Side-chain substitutions in a nanobody designed against a nematode galectin

The starting design is a 123-residue nanobody that sits mainly against surface loops of its target, a galectin from Rhabditida. The structures here are computed, and every outcome rests on a prediction about the interface rather than a measured affinity.

Target sequence: MHTLHNPIVPFVEAIREELCVGVRITIKGQIAEHHHHSQDFSIELLSGPNIVFHANFRFDHGSHREHKLVMNSCFNGVWGQEVRYSNPLHHHDHFTIVLEVHESHYTLGVNGFNAGSFNHRVDFRTVQAIGIRGMANIEKVHFEGFNFYDSWDNEHNYGHSGYHGYGTEYYEPPRFSDDHPHRHHFH

Starting nanobody: QVQLVESGGGLVQAGGSLRLSCAASGRTSSILLMGWFRQAPGKERESVAAIGVDFSYTHYADSVKGRFTISRDNSKNTVYLQMNSLKPEDTAVYYCAAFGLLPGRGRRGKTYWGQGTQVTVSS

Residues are numbered sequentially along each chain, not by an antibody scheme. All three binding loops (CDRs) reach the target. In CDR1, Leu32 rests on target Val122 and Thr126, and Leu33 on target Phe75. In CDR2, Phe55 lies along target His120 to Asp123, while Tyr57 and His59 hydrogen-bond to the target backbone. In CDR3, Phe99 meets target Asn50 and Phe75, Arg107 pairs with target Glu18, and Thr111 hydrogen-bonds to target Asn76. The nanobody's framework residues Phe37 and Ser47 cover target Val78.

The first mutant has leucine in place of Phe55 and isoleucine in place of Tyr57. Relative to the start, our initial working design, the predicted interaction is weaker. Phe55 has lost the ring that lies along the target loop, and isoleucine cannot reproduce Tyr57's side-chain hydrogen bond to the backbone of target Gln81. Either loss could matter, but the mutant cannot be placed reliably, so its contacts are unknown. Neither substitution is kept.

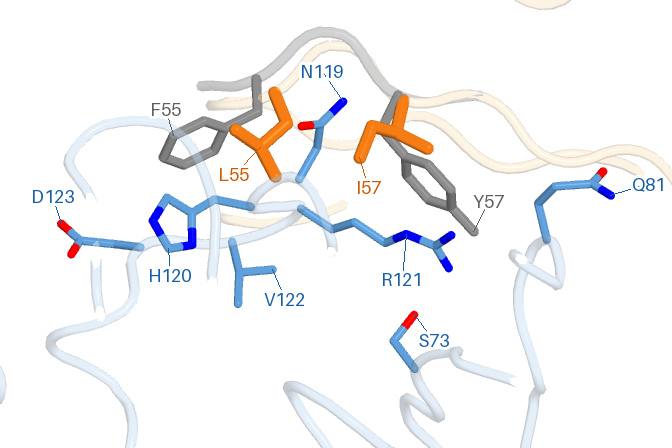
Leucine and isoleucine in place of Phe55 and Tyr57, overlaid on the earlier pose near target Gln81 and His120 to Asp123, with old side chains gray, new ones orange and target residues blue. Only one of the repeated predictions is pictured each time, with dashes for its possible hydrogen bonds; the description keeps to bonds found in a majority of the models.

With phenylalanine in place of Arg107, modelled binding appears enhanced. The arginine forms a salt bridge with target Glu18 and leans on target Gln128. Phenylalanine gives up the bridge but stays against Gln128, and in a shifted pose its backbone hydrogen-bonds to that residue. Exposed salt bridges compete with water, which may explain why this one is dispensable. This mutant becomes the working design.

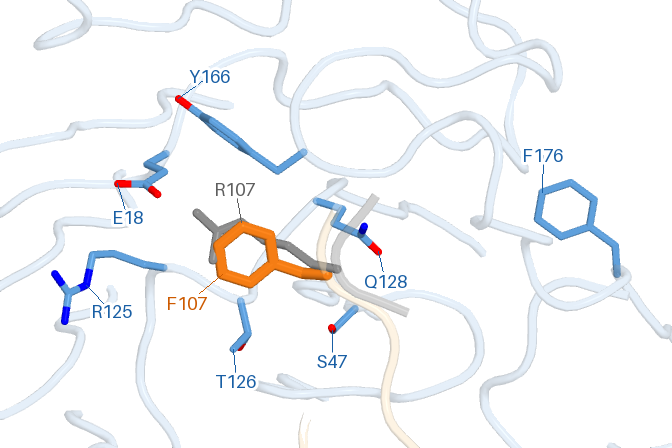
Phenylalanine in place of Arg107, near target Glu18, Arg125, Thr126 and Gln128.

For the mutant with alanine in place of Leu32 and phenylalanine in place of Tyr57, we'd expect binding to be far weaker than the working design's. No dependable pose emerges. Alanine probably falls short of target Val122, and phenylalanine lacks the hydroxyl needed to bond with target Gln81. The two effects cannot be separated, and both substitutions are dropped.

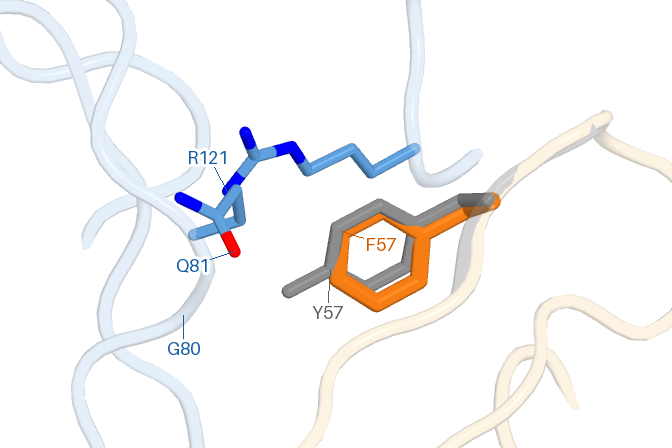
Phenylalanine in place of Tyr57, overlaid on the earlier pose beside target Gly80, Gln81 and Arg121.

Phenylalanine in place of Leu101, with threonine in place of Arg108, makes the predicted interaction much weaker. In the working design, which stands, Leu101 touches target Thr126 and Arg108 has no consistent partner. A rigid ring may fit poorly where leucine sits, though the mutant's placement is too uncertain to tell.

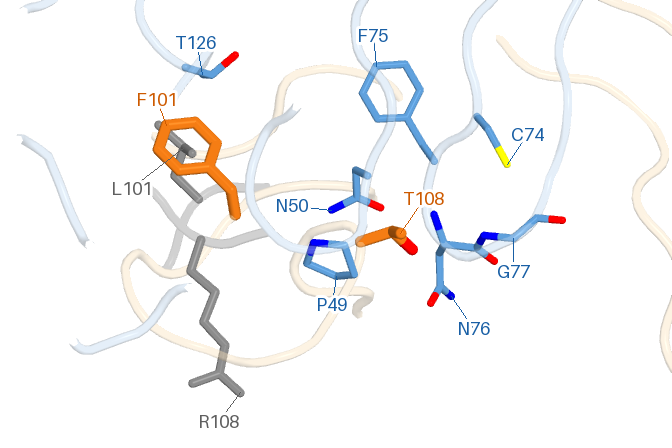
Phenylalanine and threonine in place of Leu101 and Arg108, overlaid on the earlier pose near target Asn50, Phe75 and Thr126.

With phenylalanine in place of Leu33 and tyrosine in place of Phe107, computed binding appears greatly diminished. Leu33 nestles against target Phe75 and Val122, a hydrophobic spot that a larger residue might crowd. Tyrosine also adds a hydroxyl to the ring beside target Gln128. Without a trustworthy pose the cause stays open, and neither is retained.

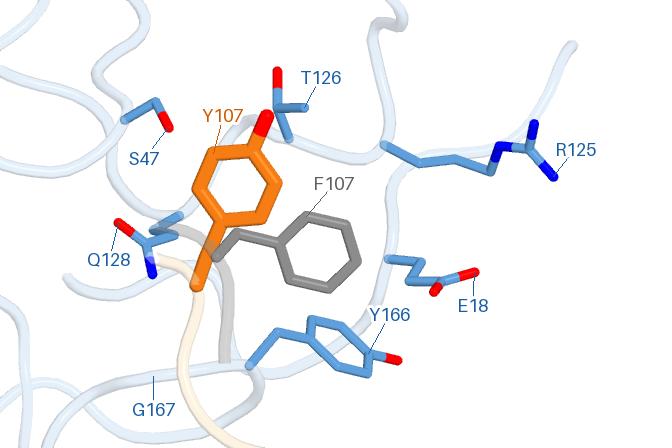
Tyrosine in place of Phe107, overlaid on the earlier pose near target Glu18, Arg125 and Gln128.

With tyrosine in place of Phe99 and phenylalanine in place of Gly106, we'd expect weaker binding, so the working design is unchanged. Phe99 sits against target Asn50 and Phe75, where a hydroxyl could be costly to bury. Gly106 only grazes target Gly167, but its flexibility may help shape CDR3. The new contacts are unresolved.

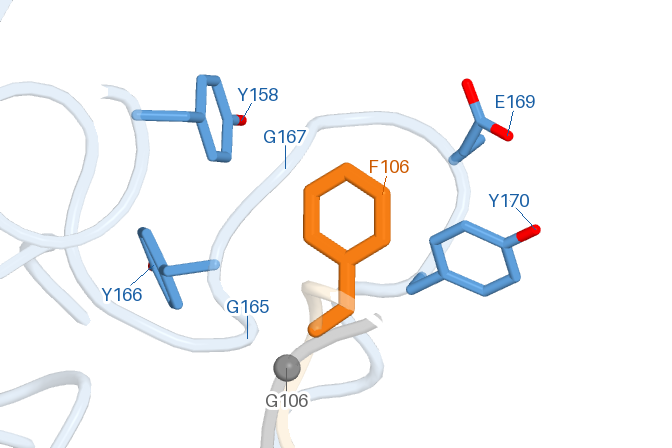
Phenylalanine in place of Gly106, near target Tyr166 and Gly167.

Histidine in place of Tyr57, with glutamate in place of Arg108, makes the predicted interaction far weaker, and the pair is discarded. Tyr57 both reaches the backbone of target Gln81 and lies against target Arg121. The shorter histidine may be unable to do both, although there is no reliable pose to confirm this or to show what the charge reversal does.

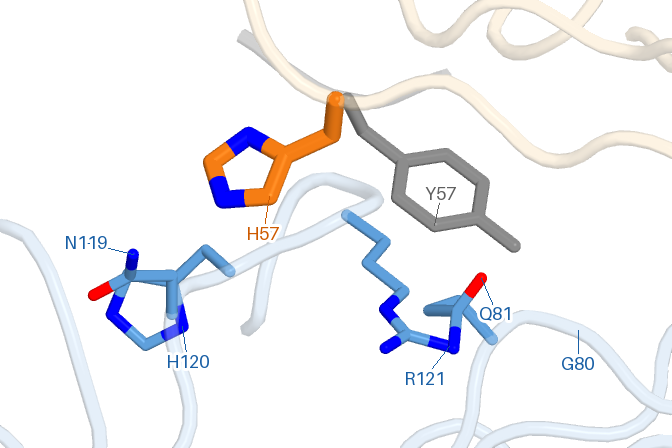
Histidine in place of Tyr57, overlaid on the earlier pose near target Gln81 and Arg121.

With arginine in place of Phe99 and tryptophan in place of Gly109, modelled binding appears sharply diminished. Arginine would bring a charge against target Phe75, and tryptophan would add great bulk where glycine just brushes target Asn50. Either could explain why the mutant finds no clear placement. It is set aside.

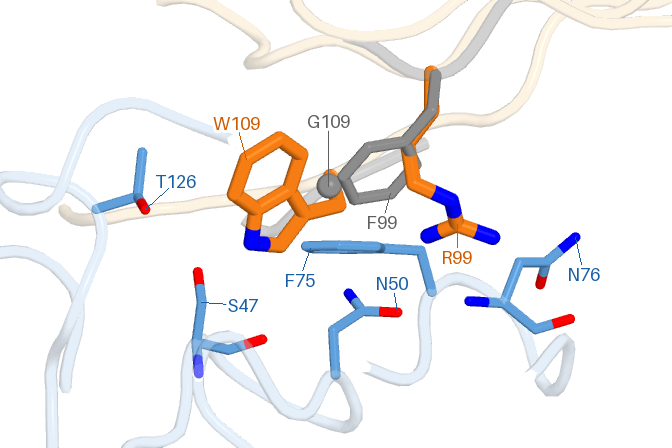
Arginine and tryptophan in place of Phe99 and Gly109, overlaid on the earlier pose near target Asn50, Phe75 and Thr126.

For leucine in place of Tyr57 with tryptophan in place of Phe99, we'd expect much weaker binding, and neither goes forward. Leucine cannot offer the hydrogen bond to target Gln81, and tryptophan may be too large beside target Phe75. Both ideas come from the old contacts, since the new arrangement is uncertain.

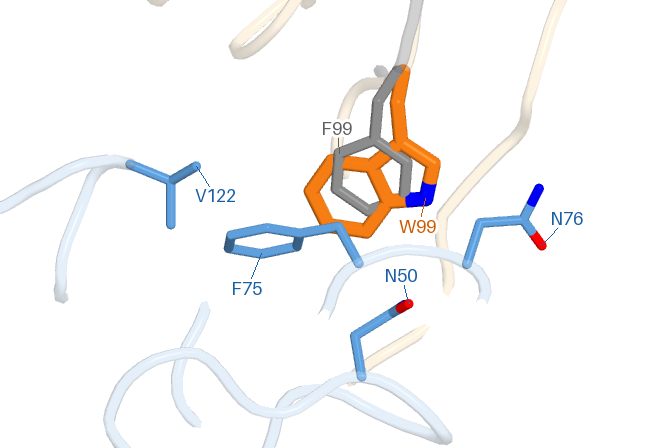
Tryptophan in place of Phe99, overlaid on the earlier pose near target Asn50 and Phe75.

Tryptophan in place of Tyr57, with histidine in place of Arg108, makes the computed interaction far weaker, leaving the working design as it is. The pose is again unsettled. Every replacement of Tyr57 has accompanied a loss, which suggests that target Gln81 and Arg121 suit tyrosine's particular combination of hydroxyl and ring.

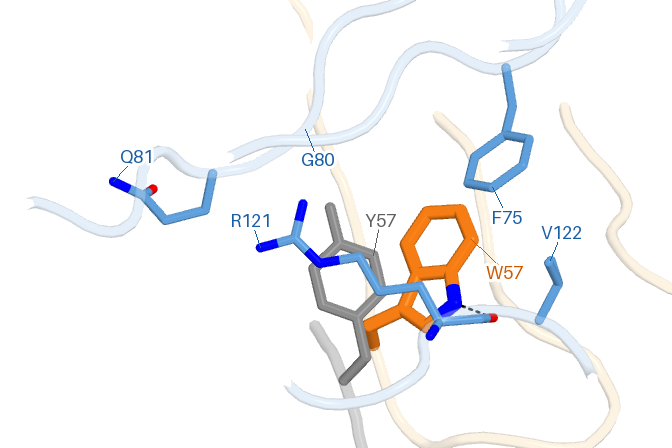
Tryptophan in place of Tyr57, near target Gly80, Gln81 and Arg121.

With tyrosine in place of Phe55 and valine in place of Gly109, predicted binding appears enhanced. Tyr55 keeps the contacts along target His120 to Asp123, while Val109 lightly touches target Ser47 and Thr126 as well as Asn50. The pose shifts, bringing nanobody Ser47 back onto target Val78 and moving Phe107 from target Gln128 to Glu18. The gain may come from this reseating, but neither substitution can be credited alone. Both join the working design.

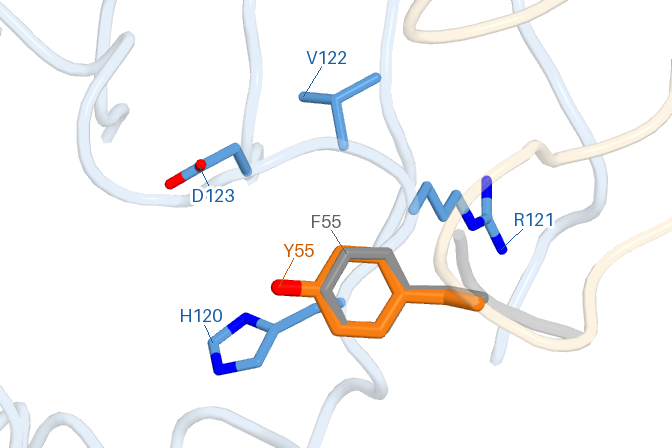
Tyrosine in place of Phe55, beside target His120 to Asp123.

For serine in place of Gly52 with leucine in place of Phe99, we'd expect stronger binding than the working design's. Where glycine has no regular contact, serine hydrogen-bonds to the backbone of target Arg121. Leucine preserves the contact with target Phe75, so a ring seems unnecessary there. As the pose adjusts, Tyr57 also gains a hydrogen bond to target Arg121, and His59 loses contact with target Gln81. The new bonds plausibly help, and both substitutions are kept.

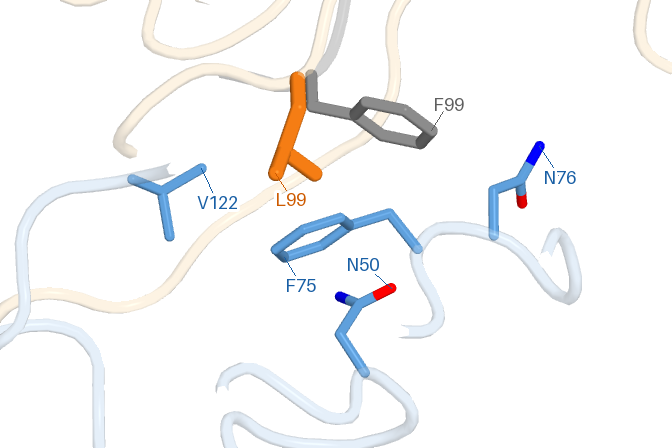
Leucine in place of Phe99, near target Asn50, Phe75 and Val122.

Aspartate in place of Ser56, with glycine in place of Arg105, makes the predicted interaction stronger. Neither position consistently touches the target before or after, so the contacts do not explain the gain. Both substitutions, which make the nanobody's charge more negative, are carried forward.

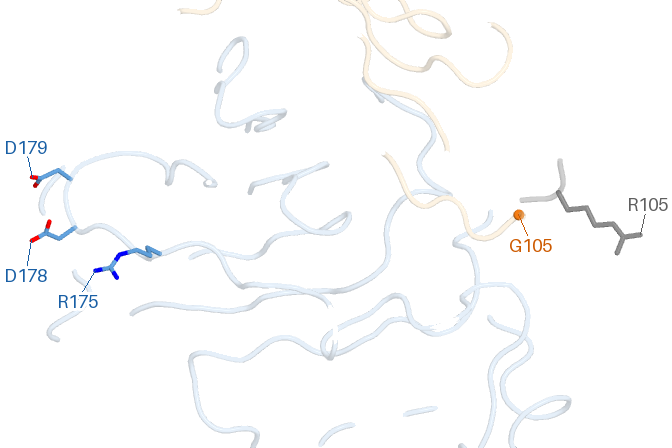
Glycine in place of Arg105, with target Arg175, Asp178 and Asp179.

With glutamine in place of His59 and histidine in place of Arg108, modelled binding appears enhanced. His59 at this stage touches target Gly80 and Gln81, and glutamine retains only Gly80. His108, however, turns arginine's glancing contact with target Gln128 into a hydrogen bond, a possible source of the gain. Both enter the working design. Histidine's acceptability here also points to Trp57 as the likelier problem in their earlier pairing.

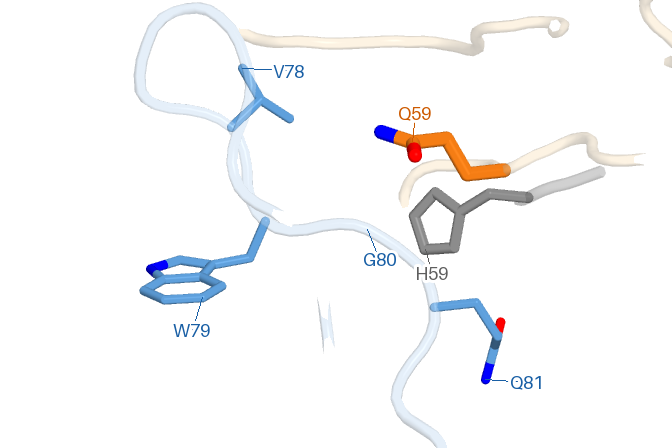
Glutamine in place of His59, beside target Val78 to Gln81.

For isoleucine in place of Leu102 with tyrosine in place of Phe107, we'd expect binding on par with the working design's, and neither is adopted. Position 102 has no lasting contact in either form. Tyr107 rests on target Glu18, Arg125 and Thr126 as phenylalanine does, adding a hydrogen bond to Arg125 that may only repay the cost of taking its hydroxyl out of water. This tolerance casts suspicion on Phe33 in the earlier Tyr107 mutant, though the background differs.

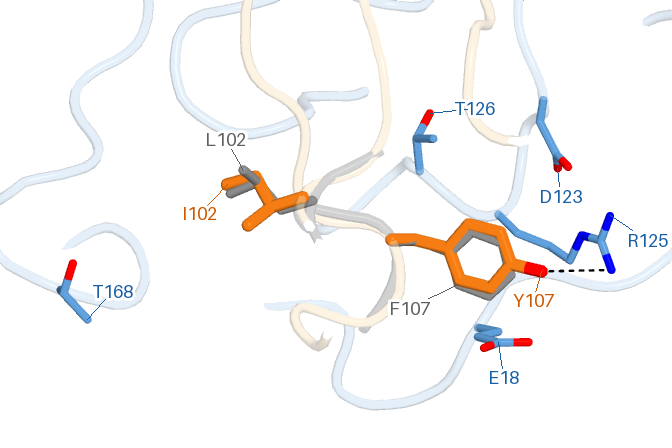
Isoleucine and tyrosine in place of Leu102 and Phe107, with target Glu18, Arg125 and Thr126.

The best design overall carries Ser52, Tyr55, Asp56, Gln59, Leu99, Gly105, Phe107, His108 and Val109. It is predicted to bind far better than the start, and its interface is modelled with confidence.

Final nanobody: QVQLVESGGGLVQAGGSLRLSCAASGRTSSILLMGWFRQAPGKERESVAAISVDYDYTQYADSVKGRFTISRDNSKNTVYLQMNSLKPEDTAVYYCAALGLLPGGGFHVKTYWGQGTQVTVSS

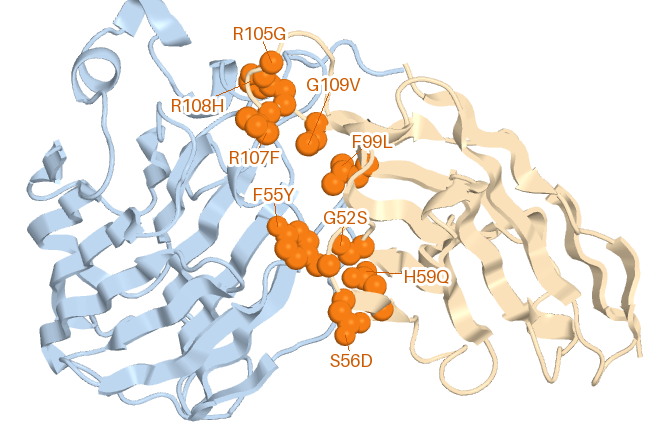
The final complex, with the target pale blue, the nanobody pale orange and side chains that differ from the start as orange spheres.

The predictions favor a binder that covers the target's hydrophobic loop residues: leucines at 32, 33 and 99 against target Val122 and Phe75, and framework Phe37 and Ser47 over target Val78. In CDR2 they favor an aromatic ring at 55 along target His120 to Asp123, serine at 52 bonding to the backbone of target Arg121, and especially tyrosine at 57, linking target Gln81 and Arg121. In CDR3 they favor an uncharged aromatic at 107 against target Glu18, Arg125 and Thr126, valine at 109 on target Thr126, and hydrogen bonds from His108 and Thr111 to target Gln128 and Asn76.

They disfavor replacing Tyr57, shrinking Leu32, putting a charged or larger aromatic residue at 99, and adding bulky rings at 33, 101, 106 or 109. Only phenylalanine in place of Arg107 is tested alone, so the other preferences are inferences from paired substitutions and modelled contacts.